# Reading a nanobody interface with a YecA family protein

The starting design was a nanobody modelled against a bacterial YecA family protein, resting on a mostly helical surface that mixed acidic and hydrophobic side chains.

Target sequence: MPSGDNALDFATISDIFLAHGSLQSPAFFDGYLCARLALEDISAEDWLGQICAALGVEEPATREDAEKLLAWRSMAKERLDAQEMSFEPLLPDELFSLAERAQSLALWCQGFHEVVGEVDHDQRSRWSTPLQEGVSDIEQLSRIDDDIEESSENENDLFALTEHARMTALMLYVEQHPGQPDVEKPEQSFEEGLKEEGLDGEDGEPRH

Starting nanobody: EVQLVESGGGLVQAGGSLRLSCVASGIILRDHRMAWYRQPPGNERDWVATIWGPAKIYADSVKGRFTVSRDNAKNTLYLQMNSLEPEDTATYYCWDYDSKIWGQGTLVTVSS

Numbering runs sequentially along each chain and follows no antibody scheme. All structures and binding changes were computed predictions, not measurements.

The binder's CDR2 loop supplied most of the contact. Its Trp52 lay against target Asp137, Leu141, Leu161 and His164, and its Pro54 against target Ile148, Asn154, Asp157 and Leu158. Binder Ala55 met target Ile144, while binder Ile57 covered target Gln140, Arg143 and Ile144. Elsewhere on the binder, Arg33 in CDR1 formed a salt bridge with target Asp137, framework Trp47 leaned on target Arg143, and Tyr97 in CDR3 hydrogen-bonded to target Gln140. This design was the first lead, and each variant was built on and compared with the current lead.

## 1. W52F+Y97R

The W52F+Y97R variant was predicted to bind the target worse. It shrank the binder's central aromatic ring and exchanged the tyrosine bonded to target Gln140 for a cation. No reliable binding position emerged, so the two effects could not be separated.

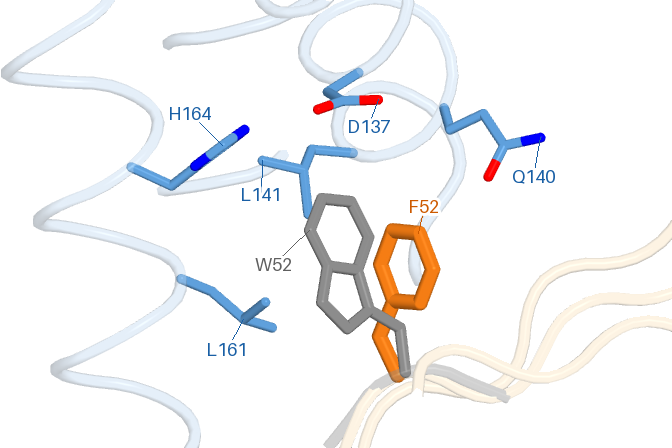
W52F, laid onto the earlier pose, with the old side chain gray, the new one orange, and target Asp137, Leu141, Leu161 and His164 blue. Throughout, dashed lines are the polar contacts of just the one model drawn; a bond that most other predictions lack is treated as absent in the text.

## 2. R33Y+K56R

R33Y+K56R was worth a look because it impaired predicted binding. Tyrosine could not reproduce the salt bridge from binder Arg33 to target Asp137, whereas binder Lys56 had only grazed target Asp145. The lost charge was a plausible cause, but the complex was too uncertain to confirm it.

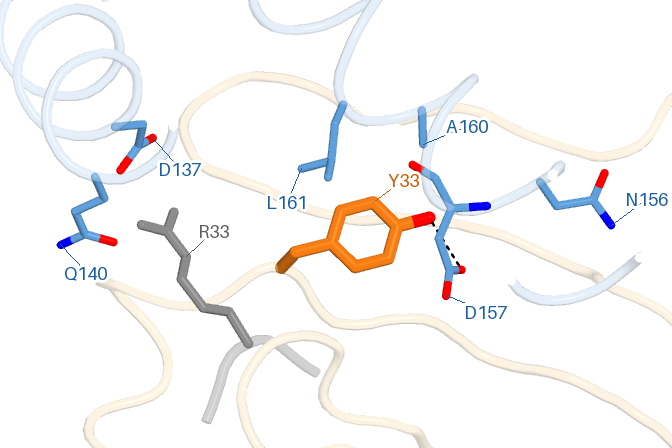
R33Y near target Asp137, Gln140, Asp157 and Leu161.

## 3. R33N+W52Y

With R33N+W52Y, the modelled association seemed to deteriorate. Both original binder residues had touched target Asp137. Asparagine lacked arginine's reach and charge, and tyrosine offered a smaller, more polar ring than tryptophan. Either could have mattered, and the new contacts were unresolved.

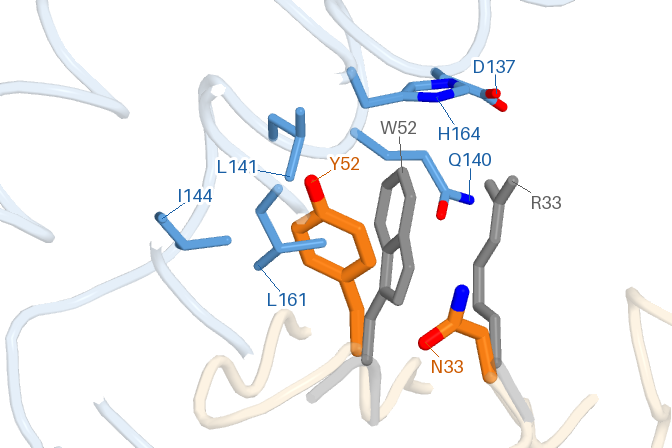
R33N+W52Y, laid onto the earlier pose, with target Asp137, Leu141, Leu161 and His164.

## 4. T50Y+G53Y

Bearing T50Y+G53Y, the binder was expected to bind less strongly. Its CDR2 residues Thr50 and Gly53 had lightly brushed target Gln140 and Asp157, respectively. Large rings at these positions may have crowded the interface, although no dependable structure was available to show it.

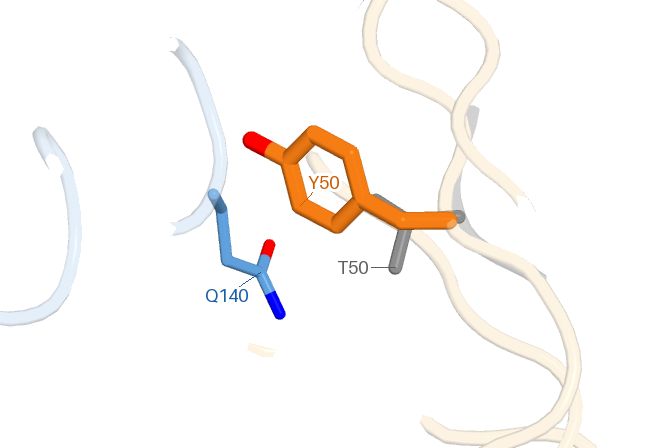
T50Y, laid onto the earlier pose, beside target Gln140.

## 5. R30G+K100R

The R30G+K100R variant bound worse in the prediction. Binder Arg30 in CDR1 and Lys100 in CDR3 had made marginal contact with target Glu153 and Glu133, respectively. Glycine removed a positive charge near an acidic surface and may have loosened CDR1, but the variant's placement was uncertain and such faint contacts explained little.

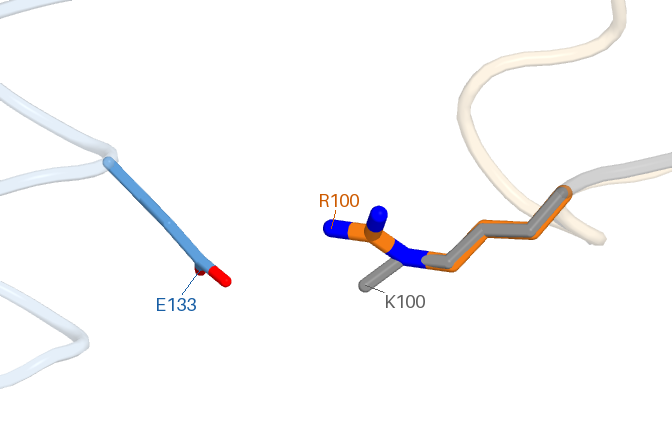
K100R, laid onto the earlier pose, beside target Glu133.

## 6. W52M+P54S

W52M+P54S weakened computed binding. In the binder, flexible methionine replaced the flat ring against target Leu141 and Leu161, and polar serine replaced the proline against target Ile148 and Leu158. Both plausibly reduced hydrophobic packing, though the variant could not be placed with confidence.

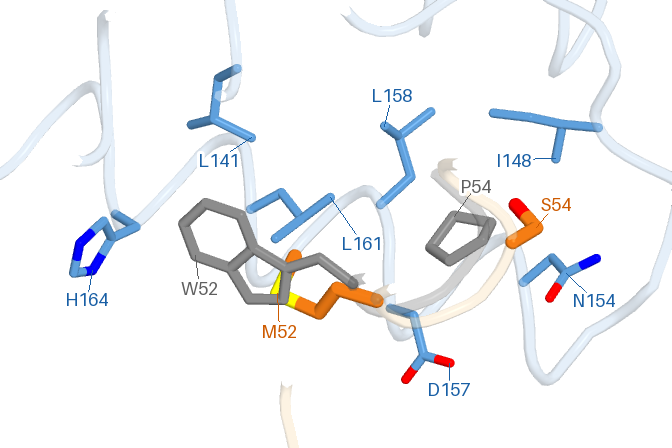
W52M+P54S, laid onto the earlier pose, with target Leu141, Ile148, Leu158 and Leu161.

## 7. R33L+I57L

With R33L+I57L, the predicted association appeared to decline, and its geometry was unclear. Binder Leu33 could not pair with the charge of target Asp137, while binder Leu57 moved a side-chain branch that had rested near target Gln140, Arg143 and Ile144. Every replacement of binder Arg33 had fared worse, though always alongside another substitution. The starting design remained the current lead.

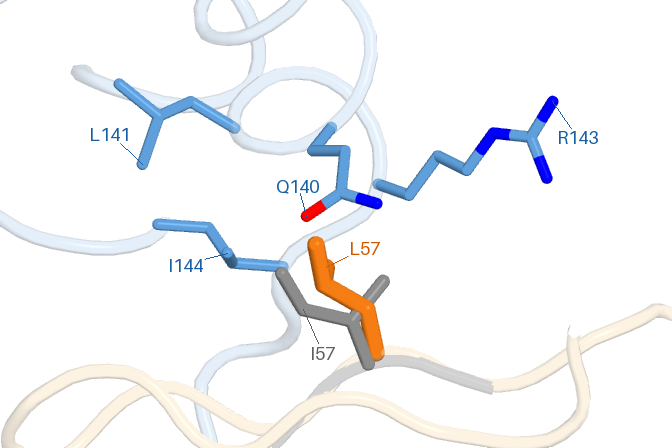
I57L, laid onto the earlier pose, with target Gln140, Leu141, Arg143 and Ile144.

## 8. G53L+Y97R

Bearing G53L+Y97R, the binder was predicted to bind far more strongly, and it became the current lead. Where glycine had hardly reached target Asp157, binder Leu53 packed against Asp157 and Leu161. Binder Arg97 traded the tyrosine's bond to target Gln140 for salt bridges with target Glu133 and Asp137 and a hydrogen bond to the Glu133 backbone.

The binder also shifted. Its Trp47 and Thr50 engaged target Gln140, the latter by a hydrogen bond, and its Pro54 left target Asn154 and gained Leu161. Added packing and complementary charge probably both helped. Neither substitution could take sole credit, and Y97R had already appeared in a weaker variant with W52F.

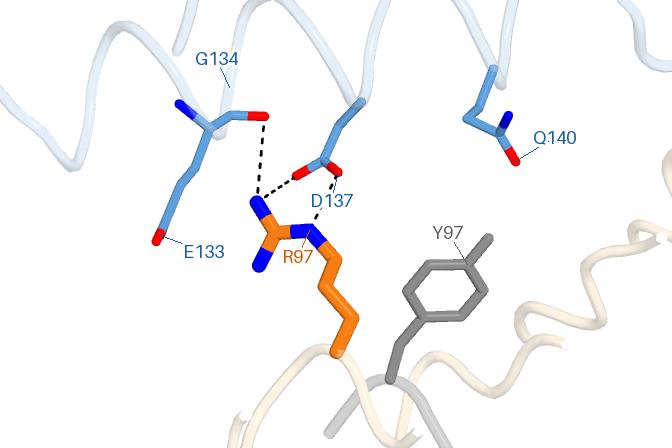
Y97R with target Glu133, Gly134, Asp137 and Gln140.

## 9. T50H

The T50H variant was computed to bind far worse. Binder Thr50 had hydrogen-bonded to target Gln140, and with histidine no trustworthy arrangement was found. Together with the earlier tyrosine variant, this suggested that the position had room for a small polar group but not a ring.

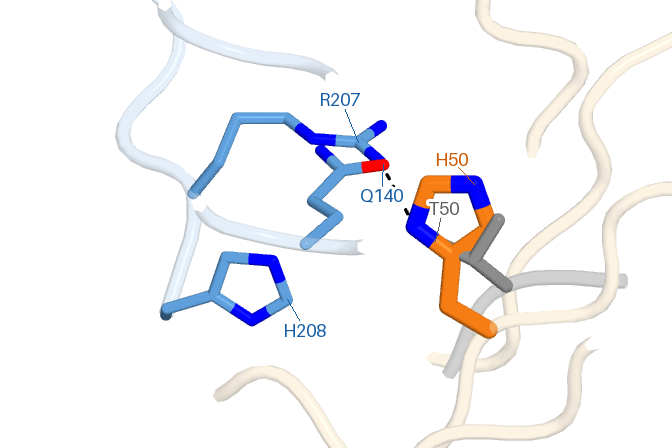
T50H with target Gln140, Arg207 and His208.

## 10. P54G+S99N

P54G+S99N merited attention because it improved predicted binding, and both substitutions entered the current lead. Binder Pro54 had lain against target Ile148, Asp157 and Leu161. In a shifted pose, Gly54 instead made a backbone hydrogen bond to target Asp157. Proline has no backbone NH to donate, so removing it may have allowed this bond. Binder position 99 in CDR3 had no consistent target contact before or after, and its share of the gain was unknown.

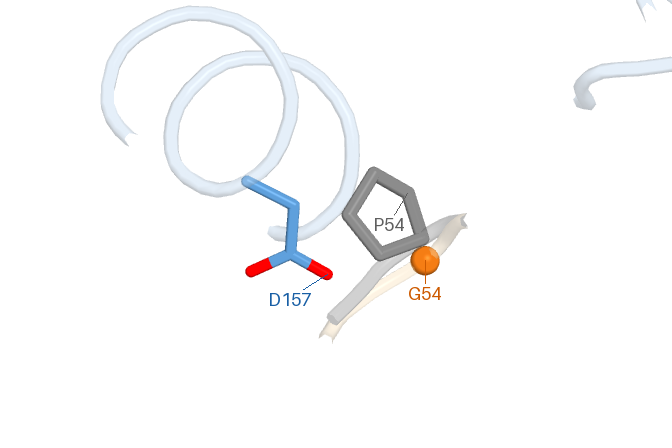
P54G beside target Asp157, with the old binder laid onto the new pose.

## 11. W52F+Y58S

With W52F+Y58S, the modelled association seemed to deteriorate sharply. Binder Phe52 kept target Asp137, Leu161 and His164 but no longer reached Leu141. Binder Ser58 hydrogen-bonded to target Asp145, where tyrosine had only skimmed target Arg143. As the binder moved, its Leu53 gained target Ala160, but its Trp47 lost target Gln140 and its Ile57 lost target Ile144. The new contacts apparently did not repay the lost packing.

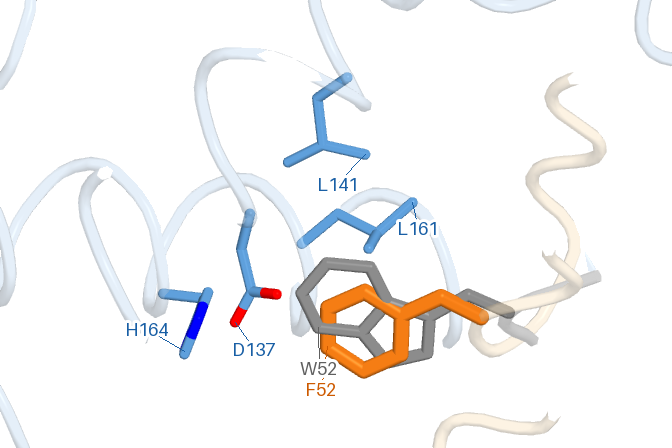
W52F with target Asp137, Leu141, Leu161 and His164.

## 12. A55W+W95R

Bearing A55W+W95R, the binder was expected to bind much less strongly. Its Ala55 had only lightly touched target Ile144 and Leu161, whereas Trp55 spread across target Leu98, Ala102, Ile144, Ile148, Asp157, Leu158 and Leu161. The pose changed, however, and binder Leu53 lost target Leu161.

Binder position 95 made no lasting target contact in either form, so arginine there may have disturbed the nanobody's own structure. Whichever substitution was responsible, more contact did not ensure a better prediction.

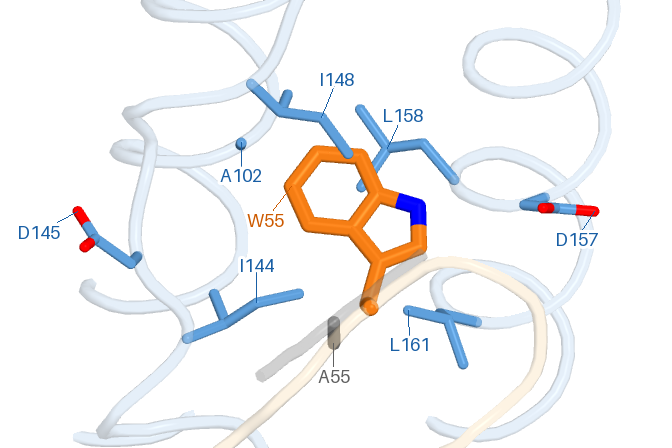
A55W among target Ala102, Ile144, Ile148, Asp157, Leu158 and Leu161.

## 13. W52H

The W52H variant was predicted to bind far worse and had no well-defined placement. This substitution isolated binder position 52. The smaller, more polar histidine probably could not cover target Leu141 and Leu161 while also reaching Asp137 and His164, as tryptophan had.

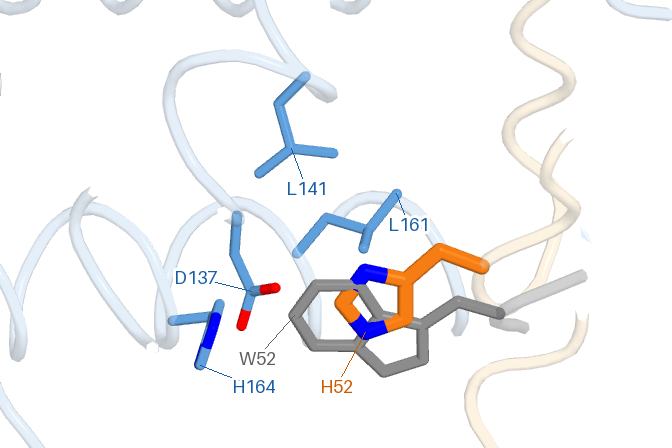
W52H with target Asp137, Leu141, Leu161 and His164.

## 14. W52F+L53G

W52F+L53G was instructive because it severely impaired computed binding. It reduced the ring at binder position 52 and removed the neighbouring leucine's packing against target Asp157 and Leu161. The new contacts were uncertain, but both substitutions plausibly uncovered target Leu161.

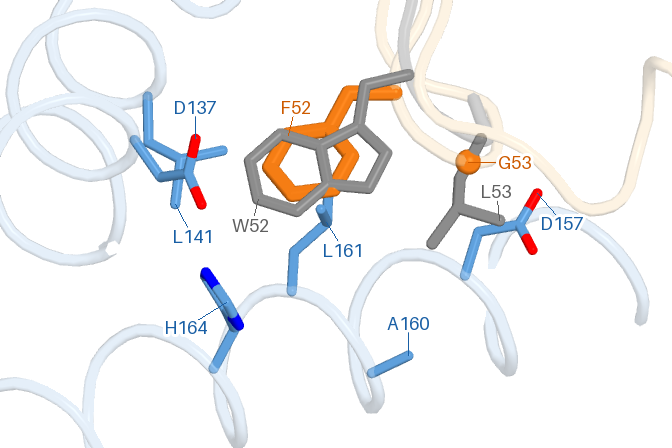
W52F+L53G with target Asp137, Leu141, Asp157, Leu161 and His164.

## 15. R97Y+D98N

With R97Y+D98N, the predicted association appeared to weaken greatly. Binder Tyr97 regained its hydrogen bond to target Gln140 but gave up the salt bridges to target Glu133 and Asp137. Binder position 98 had no stable target contact either way.

In the altered pose, binder Arg33 bonded to target Gln140, and binder Lys56 made a backbone bond with target Asp145. Meanwhile, binder Trp47 and Thr50 lost their hold on target Gln140, and binder Lys100 lost its salt bridge to target Glu133. Lost charge pairing was the likeliest explanation, although D98N could have contributed.

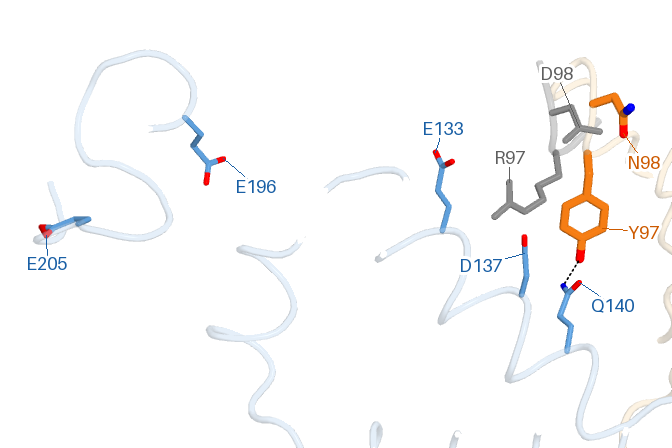
R97Y+D98N with target Glu133, Asp137 and Gln140.

## 16. G54F

Bearing the G54F substitution, the binder was predicted to bind more strongly, and it became the current lead. The pose adjusted, and binder Phe54 kept the backbone hydrogen bond to target Asp157 while settling against target Ala102, Ile148, Asn154, Asp157, Leu158 and Leu161. Proline had offered packing and glycine the bond, so phenylalanine probably gained by providing both.

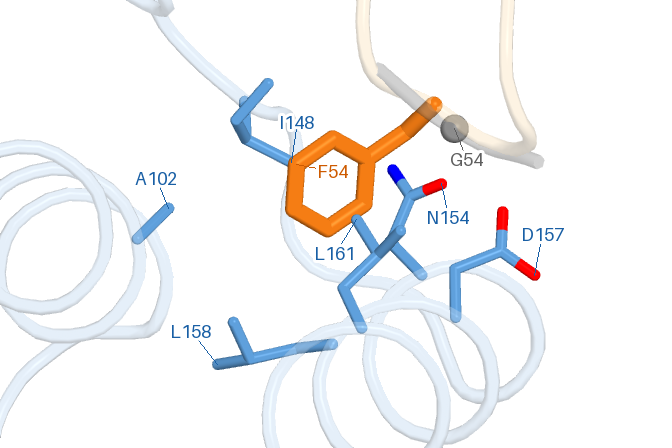
G54F among target Ala102, Ile148, Asn154, Asp157, Leu158 and Leu161.

## 17. L53V

The L53V variant bound far worse in the prediction, so leucine stayed. Binder Val53 still touched target Asp157 and Leu161, but the binder shifted, and its Phe54 lost both target Ala102 and the backbone bond to Asp157. Valine is shorter and branches closer to the backbone, which may have displaced its neighbour.

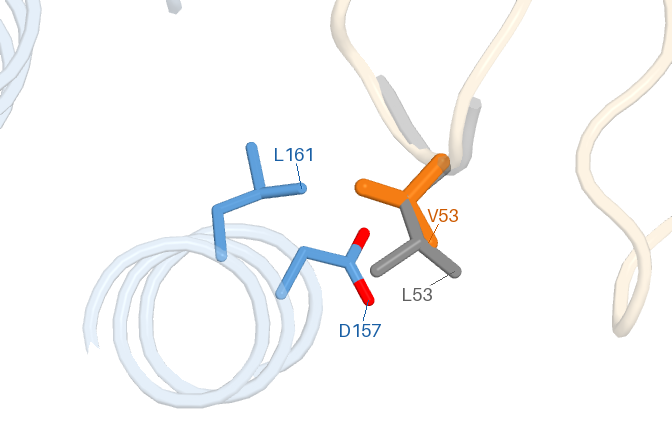
L53V beside target Asp157 and Leu161, with the old binder laid onto the new pose.

## The resulting design and what the target favors

The best design was variant 16, which differed from the start by G53L+P54F+Y97R+S99N. Its predicted binding was far better than the starting design's, and its interface was modelled with confidence.

Final nanobody: EVQLVESGGGLVQAGGSLRLSCVASGIILRDHRMAWYRQPPGNERDWVATIWLFAKIYADSVKGRFTVSRDNAKNTLYLQMNSLEPEDTATYYCWDRDNKIWGQGTLVTVSS

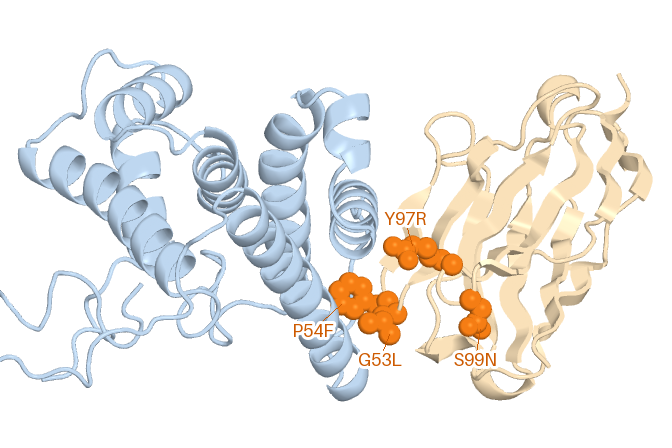
The whole final complex, with the target pale blue, the binder pale orange and the side chains that differ from the start as orange spheres.

The predictions favored a hydrophobic CDR2 core around target Leu161. In the binder, this meant tryptophan at 52 to reach target Leu141, leucine at 53, and phenylalanine at 54 to cover target Ile148 and Leu158 while its backbone bonded to Asp157. Beside this core, the binder's small polar Thr50 and its nonpolar Trp47, Ala55 and Ile57 engaged the target stretch from Gln140 to Ile144.

Around the core, the predictions favored positive binder side chains facing target acids: Arg33 with Asp137, Arg97 with Glu133 and Asp137, Lys100 with Glu133, Arg30 with Glu153 and Asp157, and Lys63 with Asp145. None of these pairings was tested alone, nor was binder Asn99.

The clearest things to avoid in the binder were histidine at 50 or 52 and valine at 53. Paired substitutions also argued, less directly, against other smaller residues at 52, against removing the interface arginines, and against combining a bulky residue at 55 with arginine at 95.